The target was a bacterial dinitrogenase iron-molybdenum cofactor biosynthesis domain-containing protein.

Target sequence: MKYQPVDPPRVFQVGFRAPVLLRDCARIELAPDEQVTFVTNSGAEYDVVRKDWGFYATPSLNGRLQQFGLRAVLVRNELAKFYILLVESGKEAAFQQYVEQEGLKLICWLDSTSALKRLQNLILET

Starting nanobody, numbered sequentially along the chain: EVQLVESGGGLVQAGGSLRLSCAASGFTISDFQTTWYRQAPGKEREWVAAIFTDGGTVYADSVKGRFTISRDNSKNTVYLQMNSLKPEDTAVYYCNVFVNLGLGDYEEYWGQGTQVTVSS

The predicted pose of the binder on its target:
Amino acid sequence: MKYQPVDPPRVFQVGFRAPVLLRDCARIELAPDEQVTFVTNSGAEYDVVRKDWGFYATPSLNGRLQQFGLRAVLVRNELAKFYILLVESGKEAAFQQYVEQEGLKLICWLDSTSALKRLQNLILET
Amino acid sequence: EVQLVESGGGLVQAGGSLRLSCAASGFTISDFQTTWYRQAPGKEREWVAAIFTDGGTVYADSVKGRFTISRDNSKNTVYLQMNSLKPEDTAVYYCNVFVNLGLGDYEEYWGQGTQVTVSS
């Protein structure tokens, strides 16, 4: 892989109601079949895998991602932009405060087999 | 429809001053963050200074105390006042507008750049 740190980081003001300075710290170029793992201070993690057609953005949502302490959730903001967010297990209350603060609509959790099968049935059988 | 046009670049001796302008059309520049970047030959593009929607400013360490970013809303223009110029400041300077989309999401718009050359 090719790692290009940005020092000092680029800064962007983001967020609507409690703006923060986002710091863009590096550019990482992965060759096909290379992986980078991202970790939190409390030990939750996920990885991104490069493929010649794109990326695996996460491990399995209802398997390894959850086993490593992250819960995927689909949200929409006030501009009708949709995001998949990864929420640390045990930090759902802090996440709910963020949802209310930023005016997000929580669409659905994507971290259980039953939720994902319901979504599949709605999309594929209609 | 959205355009950013930089101007004010040129040749100046070390210790001199220049004022760069970034004129916006098709939108109100004060609604968004504006950032000046620069790129020297053979180097990566680097940020220099930013002005936020609330008027707050931030500077890269290499220019702090020498450069000042400002905004004139009546002219829909952001400025970069560059004082005490050094040969190391020689670069193409780019204006960038950052559109906050919420969360950590954004869009960017770039001008075409203006050349600044500082001779020793």

Nothing was measured in the laboratory: all structures were predicted, and each effect was judged by how a model scored the interface.

## Round 1

V58L, L103M, Y106R and E107I were introduced together. The binder's Leu103, in CDR3, had shared a backbone hydrogen bond with target Gly15 and rested against Asn77, Tyr83, Leu85 and Leu104. Val58 (CDR2) had grazed target Val11, Tyr106 had grazed target Arg10 and Phe12, and Glu107 had no steady partner.

The calculation strongly favored the variant, which became the current lead. Leu58 settled against target Val11, Met103 retained the hydrophobic partners, and Arg106 lay on target Phe12 and formed a salt bridge with Asp24, despite the like charge of Arg10 nearby. Added packing and charge pairing may have helped, but no substitution was isolated.

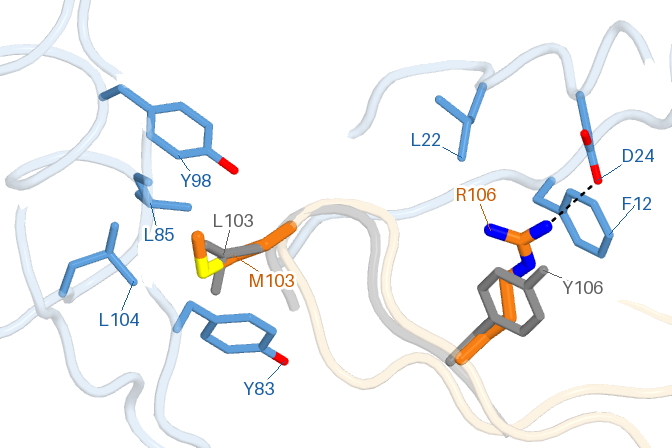
L103M and Y106R near target Phe12, Asp24 and Tyr83, with old side chains gray, new ones orange and target residues blue. The close-ups each come from a single predicted structure, whose polar contacts are dashed; the discussion ignores those that don't recur across predictions.

## Round 2

F98A removed a CDR3 ring that had contacted target Phe12. The variant was more likely to bind, by the model, and was carried forward. Ala98 still touched Phe12, while framework Trp47 lost contact with target Val11, so the contacts did not explain the gain.

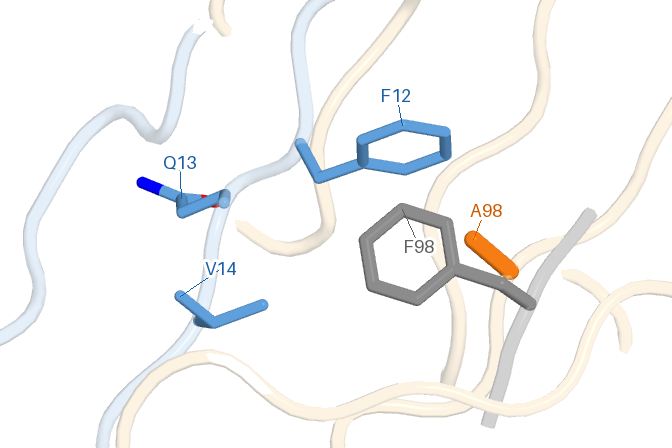
F98A beside target Phe12, Gln13 and Val14.

## Round 3

F52D placed an acid in CDR2, where Phe52 had leaned on target Gln13 and Leu21. It was predicted to destabilize the complex greatly and was discarded. Asp52 kept only Gln13, to which binder Thr53 gained a hydrogen bond. A short, charged side chain probably could not replace the ring's broad nonpolar surface.

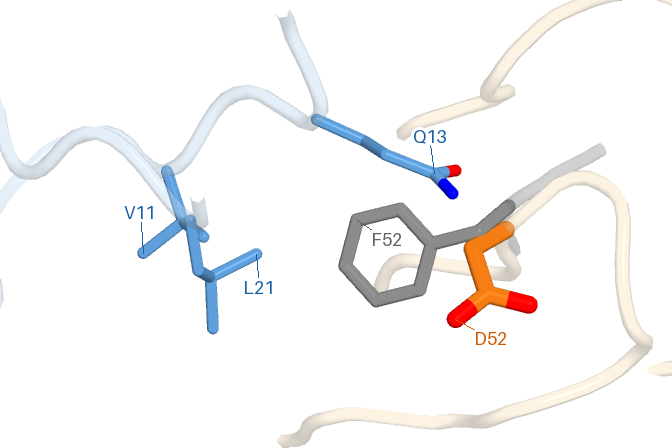
F52D beside target Val11, Gln13 and Leu21.

## Round 4

G104R, D105N, R106L and E108Y altered CDR3. Gly104 had skimmed target Val14, Leu22 and Tyr98, Asp105 had hydrogen-bonded to target Tyr83, and Arg106 and Glu108 had paired with target Asp24 and Arg10, respectively. The result was far inferior by the score, and the current lead stood. No reliable binding arrangement emerged, possibly because both salt-bridging side chains were gone.

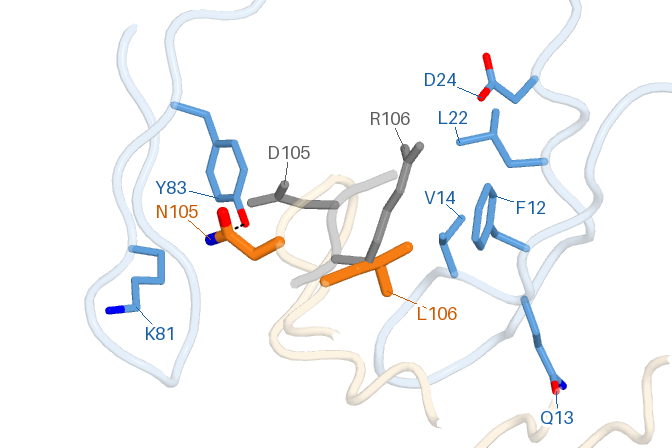
R106L and D105N with target Phe12, Asp24 and Tyr83.

## Round 5

N100L, G104A, R106T and E108Q replaced the same glycine and salt-bridging residues, along with Asn100, which had touched target Val14 and hydrogen-bonded to the Gly15 backbone. By the model, binding became much less likely, and the set was dropped. The nanobody could not be placed with confidence, so the loss of polar anchors was only a plausible cause.

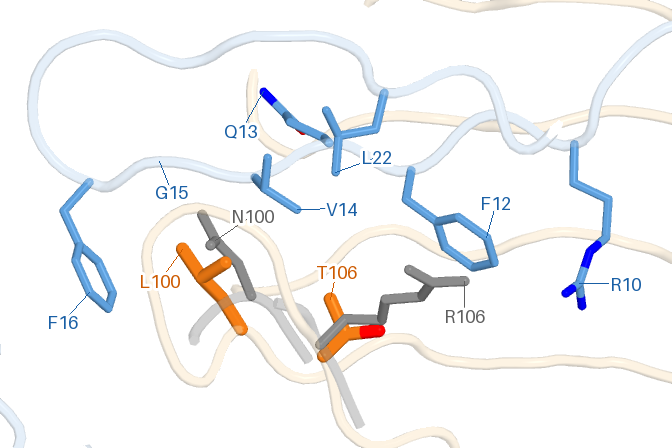
N100L and R106T with target Arg10, Phe12 and Gly15.

## Round 6

N100Q, L101Q, G102K and D105L came next. Asn100 and Asp105 had bonded to target Gly15 and Tyr83, the Leu101 backbone had bonded to target Asn77, and Gly102 had brushed target Gly15, Phe16 and Tyr83. Heavily disfavored by the calculation, the combination was not kept. Its placement was too uncertain to reveal a cause.

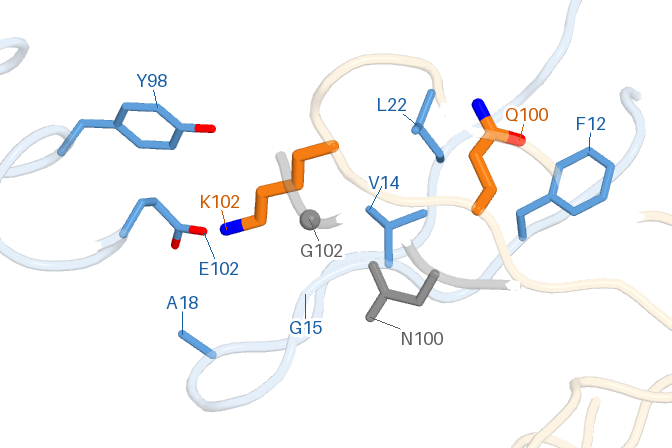
N100Q and G102K with target Val14, Gly15 and Tyr98.

## Round 7

Q33M was combined with G102N, D105L and E108R. Gln33, in CDR1, had hydrogen-bonded to the target backbone at Val11 and Gln13, while the CDR3 residues had met target Gly15, Phe16, Tyr83 and Arg10. Severe destabilization was predicted, leaving the current lead unchanged. The geometry was unresolved, although methionine could not have reproduced glutamine's hydrogen bonds, and Arg108 may have repelled target Arg10.

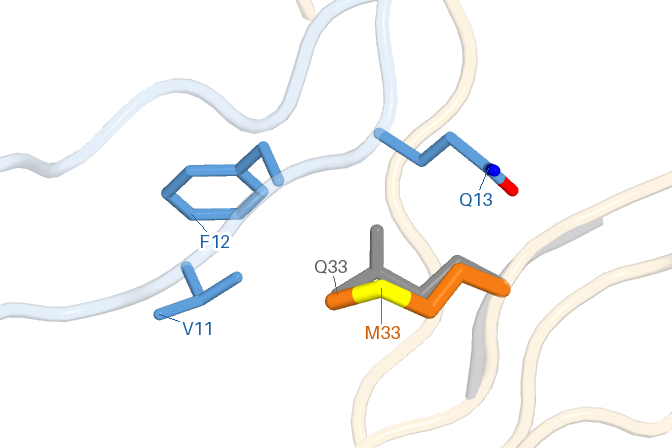
Q33M, laid onto the earlier design's pose, with target Val11, Phe12 and Gln13.

## Round 8

Q33Y and F52E changed the glutamine bonded to target Val11 and Gln13 and the ring covering Gln13 and Leu21. The pair proved far inferior by the score and was rejected. Tyr33 lay against target Val11 and Phe12 but kept only the Val11 bond, and Glu52 scarcely reached the ring's partners. Either change could have loosened the hold on this strand.

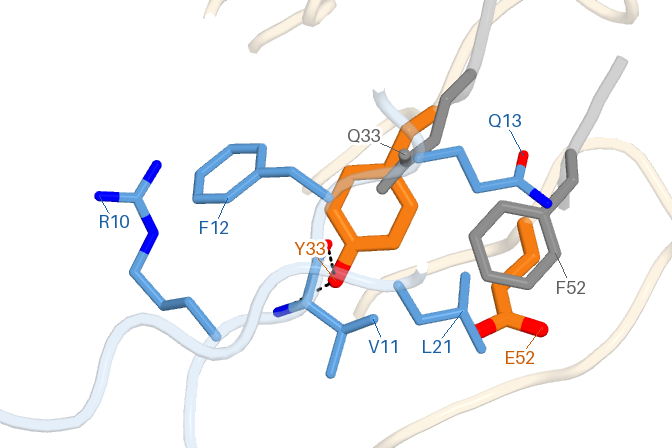
Q33Y and F52E with target Val11, Phe12, Gln13 and Leu21.

## Round 9

M103L restored the original leucine, alongside G104V. In the current lead, Met103 had contacted target Tyr83, Leu85, Tyr98 and Leu104 and bonded through its backbone to Gly15 and Glu102; binder Gly104 had made only glancing contacts.

The pair was predicted to stabilize the complex and gave the new current lead. Leu103 kept the Gly15 bond and nestled among target Tyr83, Tyr98, Glu102 and Leu104, while Val104 lightly touched target Val14, Val20 and Leu22. Binder Asn100 and Leu101 gained packing against target Gly15 and Lys81, respectively, suggesting a better-seated loop, though neither substitution could be credited alone.

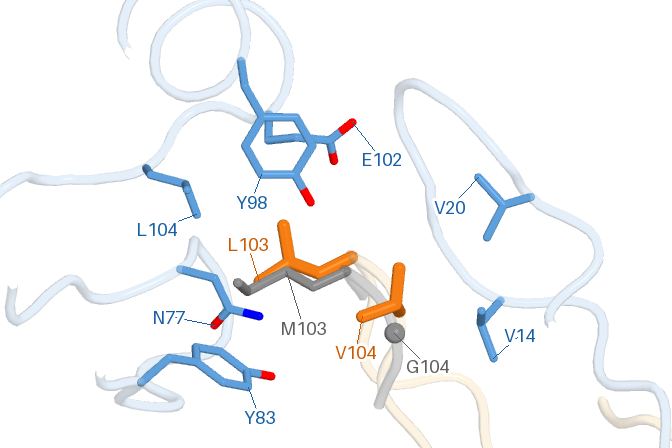
M103L and G104V with target Val14, Val20, Tyr83 and Tyr98.

## Round 10

G102Y added a ring where glycine had just reached target Gly15 and Phe16. The calculation strongly disfavored it, so glycine stayed. Tyr102 met target Asn77, but binder Asn100 lost its Gly15 hydrogen bond and its packing against Gly15 and Phe16. The bulk probably displaced the loop.

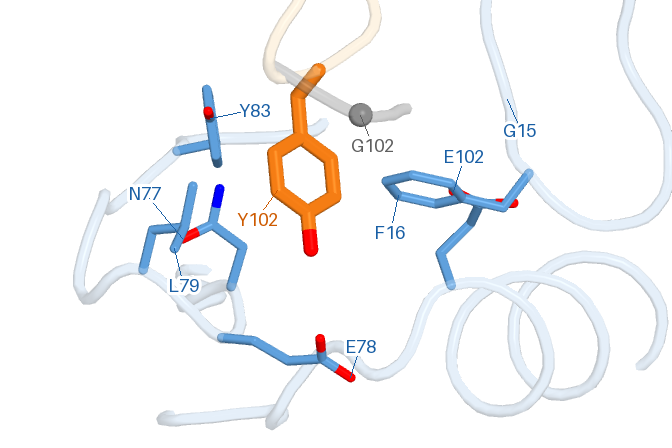
G102Y with target Gly15, Phe16 and Asn77.

## Round 11

G102L put an aliphatic side chain at the same lightly contacting position. This variant was much less likely to bind, by the model, and was set aside. Leu102 engaged target Phe16, yet binder Asn100 lost the same contacts, suggesting that the loop needed glycine's small size or backbone freedom.

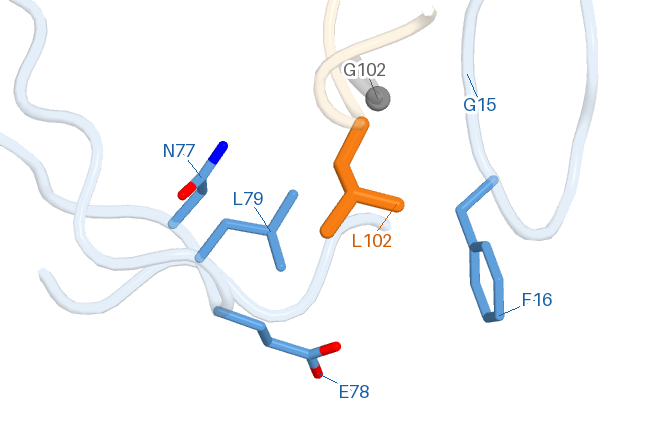
G102L with target Gly15, Phe16 and Asn77.

## Round 12

L103Q made polar a side chain that had sat among target Tyr83, Tyr98, Glu102 and Leu104. It was inferior by the score, and leucine was retained. Gln103 hydrogen-bonded to target Asn77 and Glu102 but left both tyrosines and Leu104; the new bonds apparently did not repay the lost hydrophobic packing.

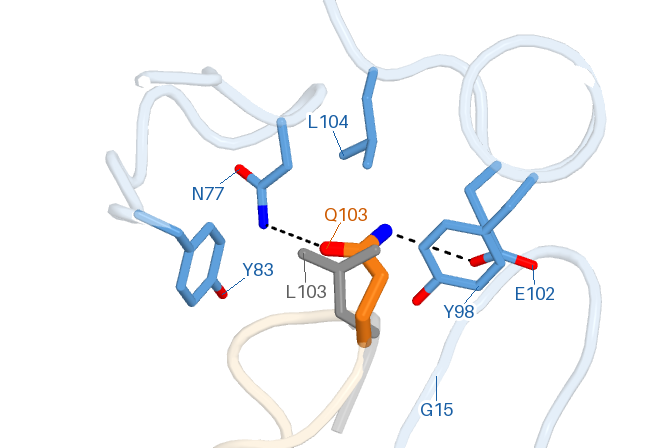
L103Q with target Asn77, Tyr83, Tyr98 and Glu102.

## Round 13

F52T replaced the ring that by then lay on target Val11 and Gln13. The calculation disfavored the substitution, which was not adopted. Thr52 touched only Gln13, and binder Arg106 lost its salt bridge with target Asp24. As with aspartate, a small polar residue seemed to cover the strand poorly.

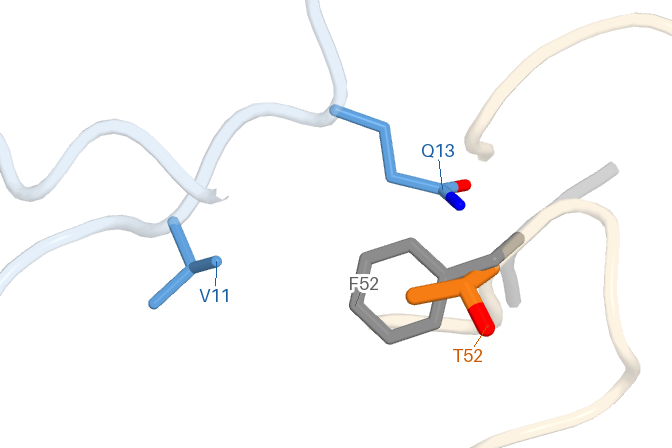
F52T beside target Val11 and Gln13.

## Round 14

T53Q was paired with N100I. Thr53 had grazed target Gln13, whereas Asn100 had lain along target Val14, Gly15 and Phe16. A large predicted destabilization ruled the pair out. Gln53 remained peripheral, while Ile100 contacted target Phe12 and Val14 without the Gly15 hydrogen bond, and binder Leu101 released target Asn77 and Lys81. This implicated N100I without isolating it.

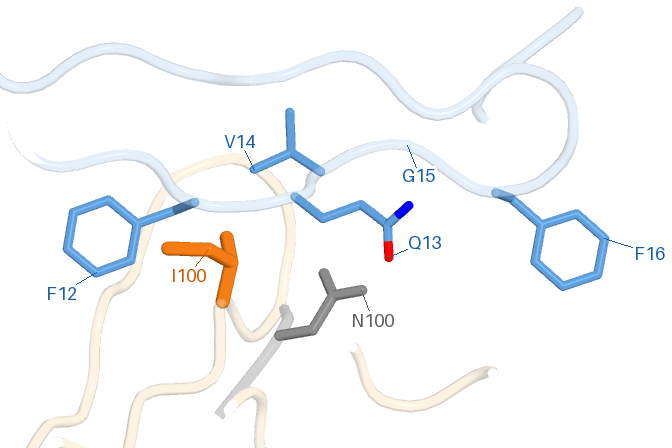
N100I with target Phe12, Val14, Gly15 and Phe16.

## Round 15

L101I and D105N were conservative substitutions at residues that had engaged target Asn77 and Lys81, and Tyr83, respectively. By the score, the variant was far inferior, and it was dropped. The Ile101 backbone bonded to target Tyr83 instead of Asn77, Asn105 lost its hydrogen bond to that tyrosine, and binder Asn100 switched its bond from target Gly15 to Gln13. Small changes had apparently rearranged the loop's bonding.

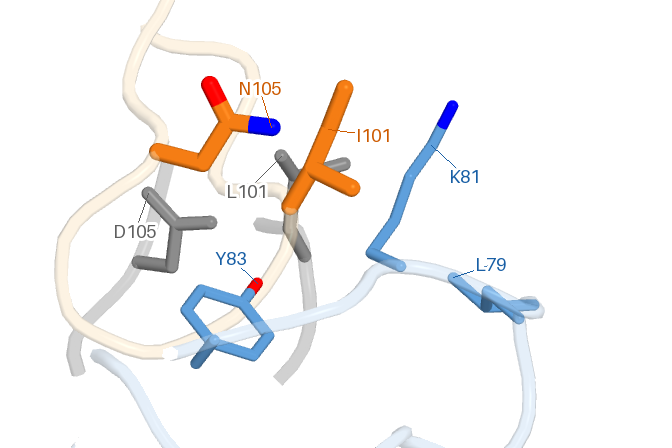
L101I and D105N with target Leu79, Lys81 and Tyr83.

## Round 16

D105R alone reversed the charge of the residue bonded to target Tyr83. Binding became far less likely, by the model, so aspartate stayed. Arg105 instead contacted target Phe12 and paired with Asp24, near Arg10, while binder Asn100 lost target Gly15 and Phe16. The new salt bridge probably came at the cost of the loop's seating.

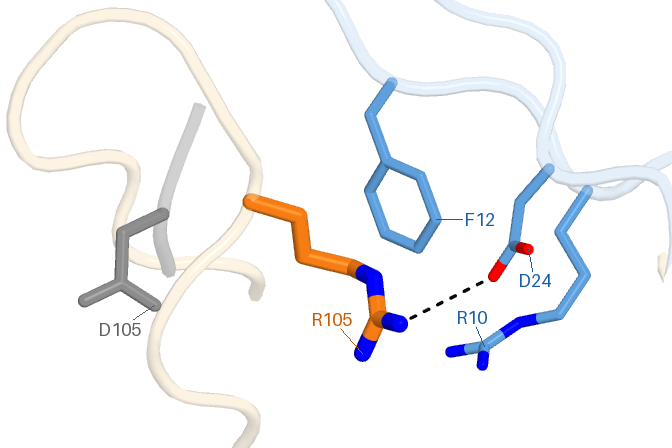
D105R, with the old binder laid onto the new pose, near target Arg10, Phe12 and Asp24.

## Round 17

F52Y, L58Y, A98P and L101D spanned two loops. The CDR2 residues had contacted target Val11 and Gln13, and the CDR3 residues target Phe12, Asn77 and Lys81. The calculation sharply disfavored the set, and the current lead remained. Tyr52 and Pro98 held target Gln13 and Phe12, but Tyr58 had no steady partner and Asp101 only skimmed target Lys81 and Tyr83. Several losses may have added up.

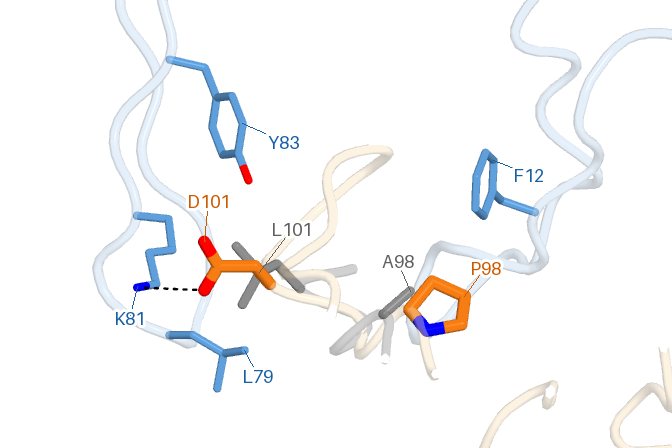
L101D and A98P with target Phe12, Lys81 and Tyr83.

## Round 18

Q33M, F52W, G102S and E108K changed residues that had lined the target from Arg10 to Gln13 and brushed Gly15 and Phe16. They were predicted to destabilize the complex severely and were discarded. No dependable pose was obtained; losing Gln33's hydrogen bonds and reversing the charge facing target Arg10 were possible causes.

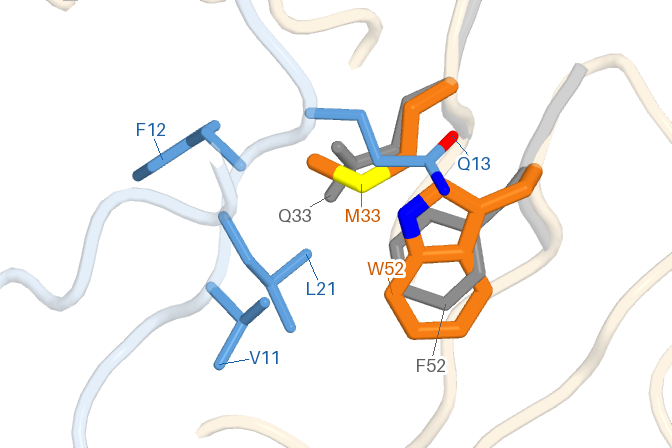
F52W and Q33M, laid onto the earlier design's pose, with target Val11, Gln13 and Leu21.

## The final design

The best design was that of round 9, carrying V58L, F98A, G104V, Y106R and E107I. By the model, it was far more likely to bind than the starting nanobody, and its interface was confidently predicted.

Final sequence: EVQLVESGGGLVQAGGSLRLSCAASGFTISDFQTTWYRQAPGKEREWVAAIFTDGGTLYADSVKGRFTISRDNSKNTVYLQMNSLKPEDTAVYYCNVAVNLGLVDRIEYWGQGTQVTVSS

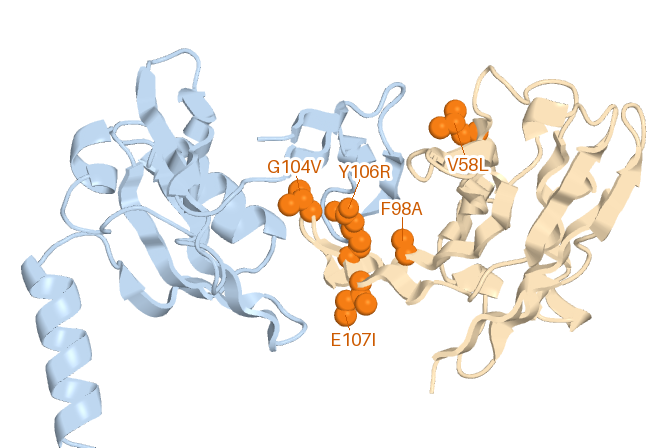
The final complex, with the target pale blue, the binder pale orange and side chains that differ from the start as orange spheres.

The predictions favored a binder that followed the target from Pro8 to Phe16, hydrogen-bonding to its backbone through Trp47 and the amides of Gln33 and Asn100. Nonpolar Phe52 and Leu58 covered the strand around target Val11, and a hydrophobic residue at binder position 103 suited the patch around target Tyr83 and Tyr98. The preferred designs also paired Asp105 with target Tyr83, Arg106 with target Asp24 and Glu108 with target Arg10, although the last two were never tested singly.

Small residues were favored at two binder positions, alanine at 98 and glycine at 102. The calculations argued against small polar residues at 52, bulk at 102, a polar side chain at 103 and a positive charge at 105. Above all, every variant that separated Asn100 from target Gly15 was strongly disfavored, whatever new contacts it gained.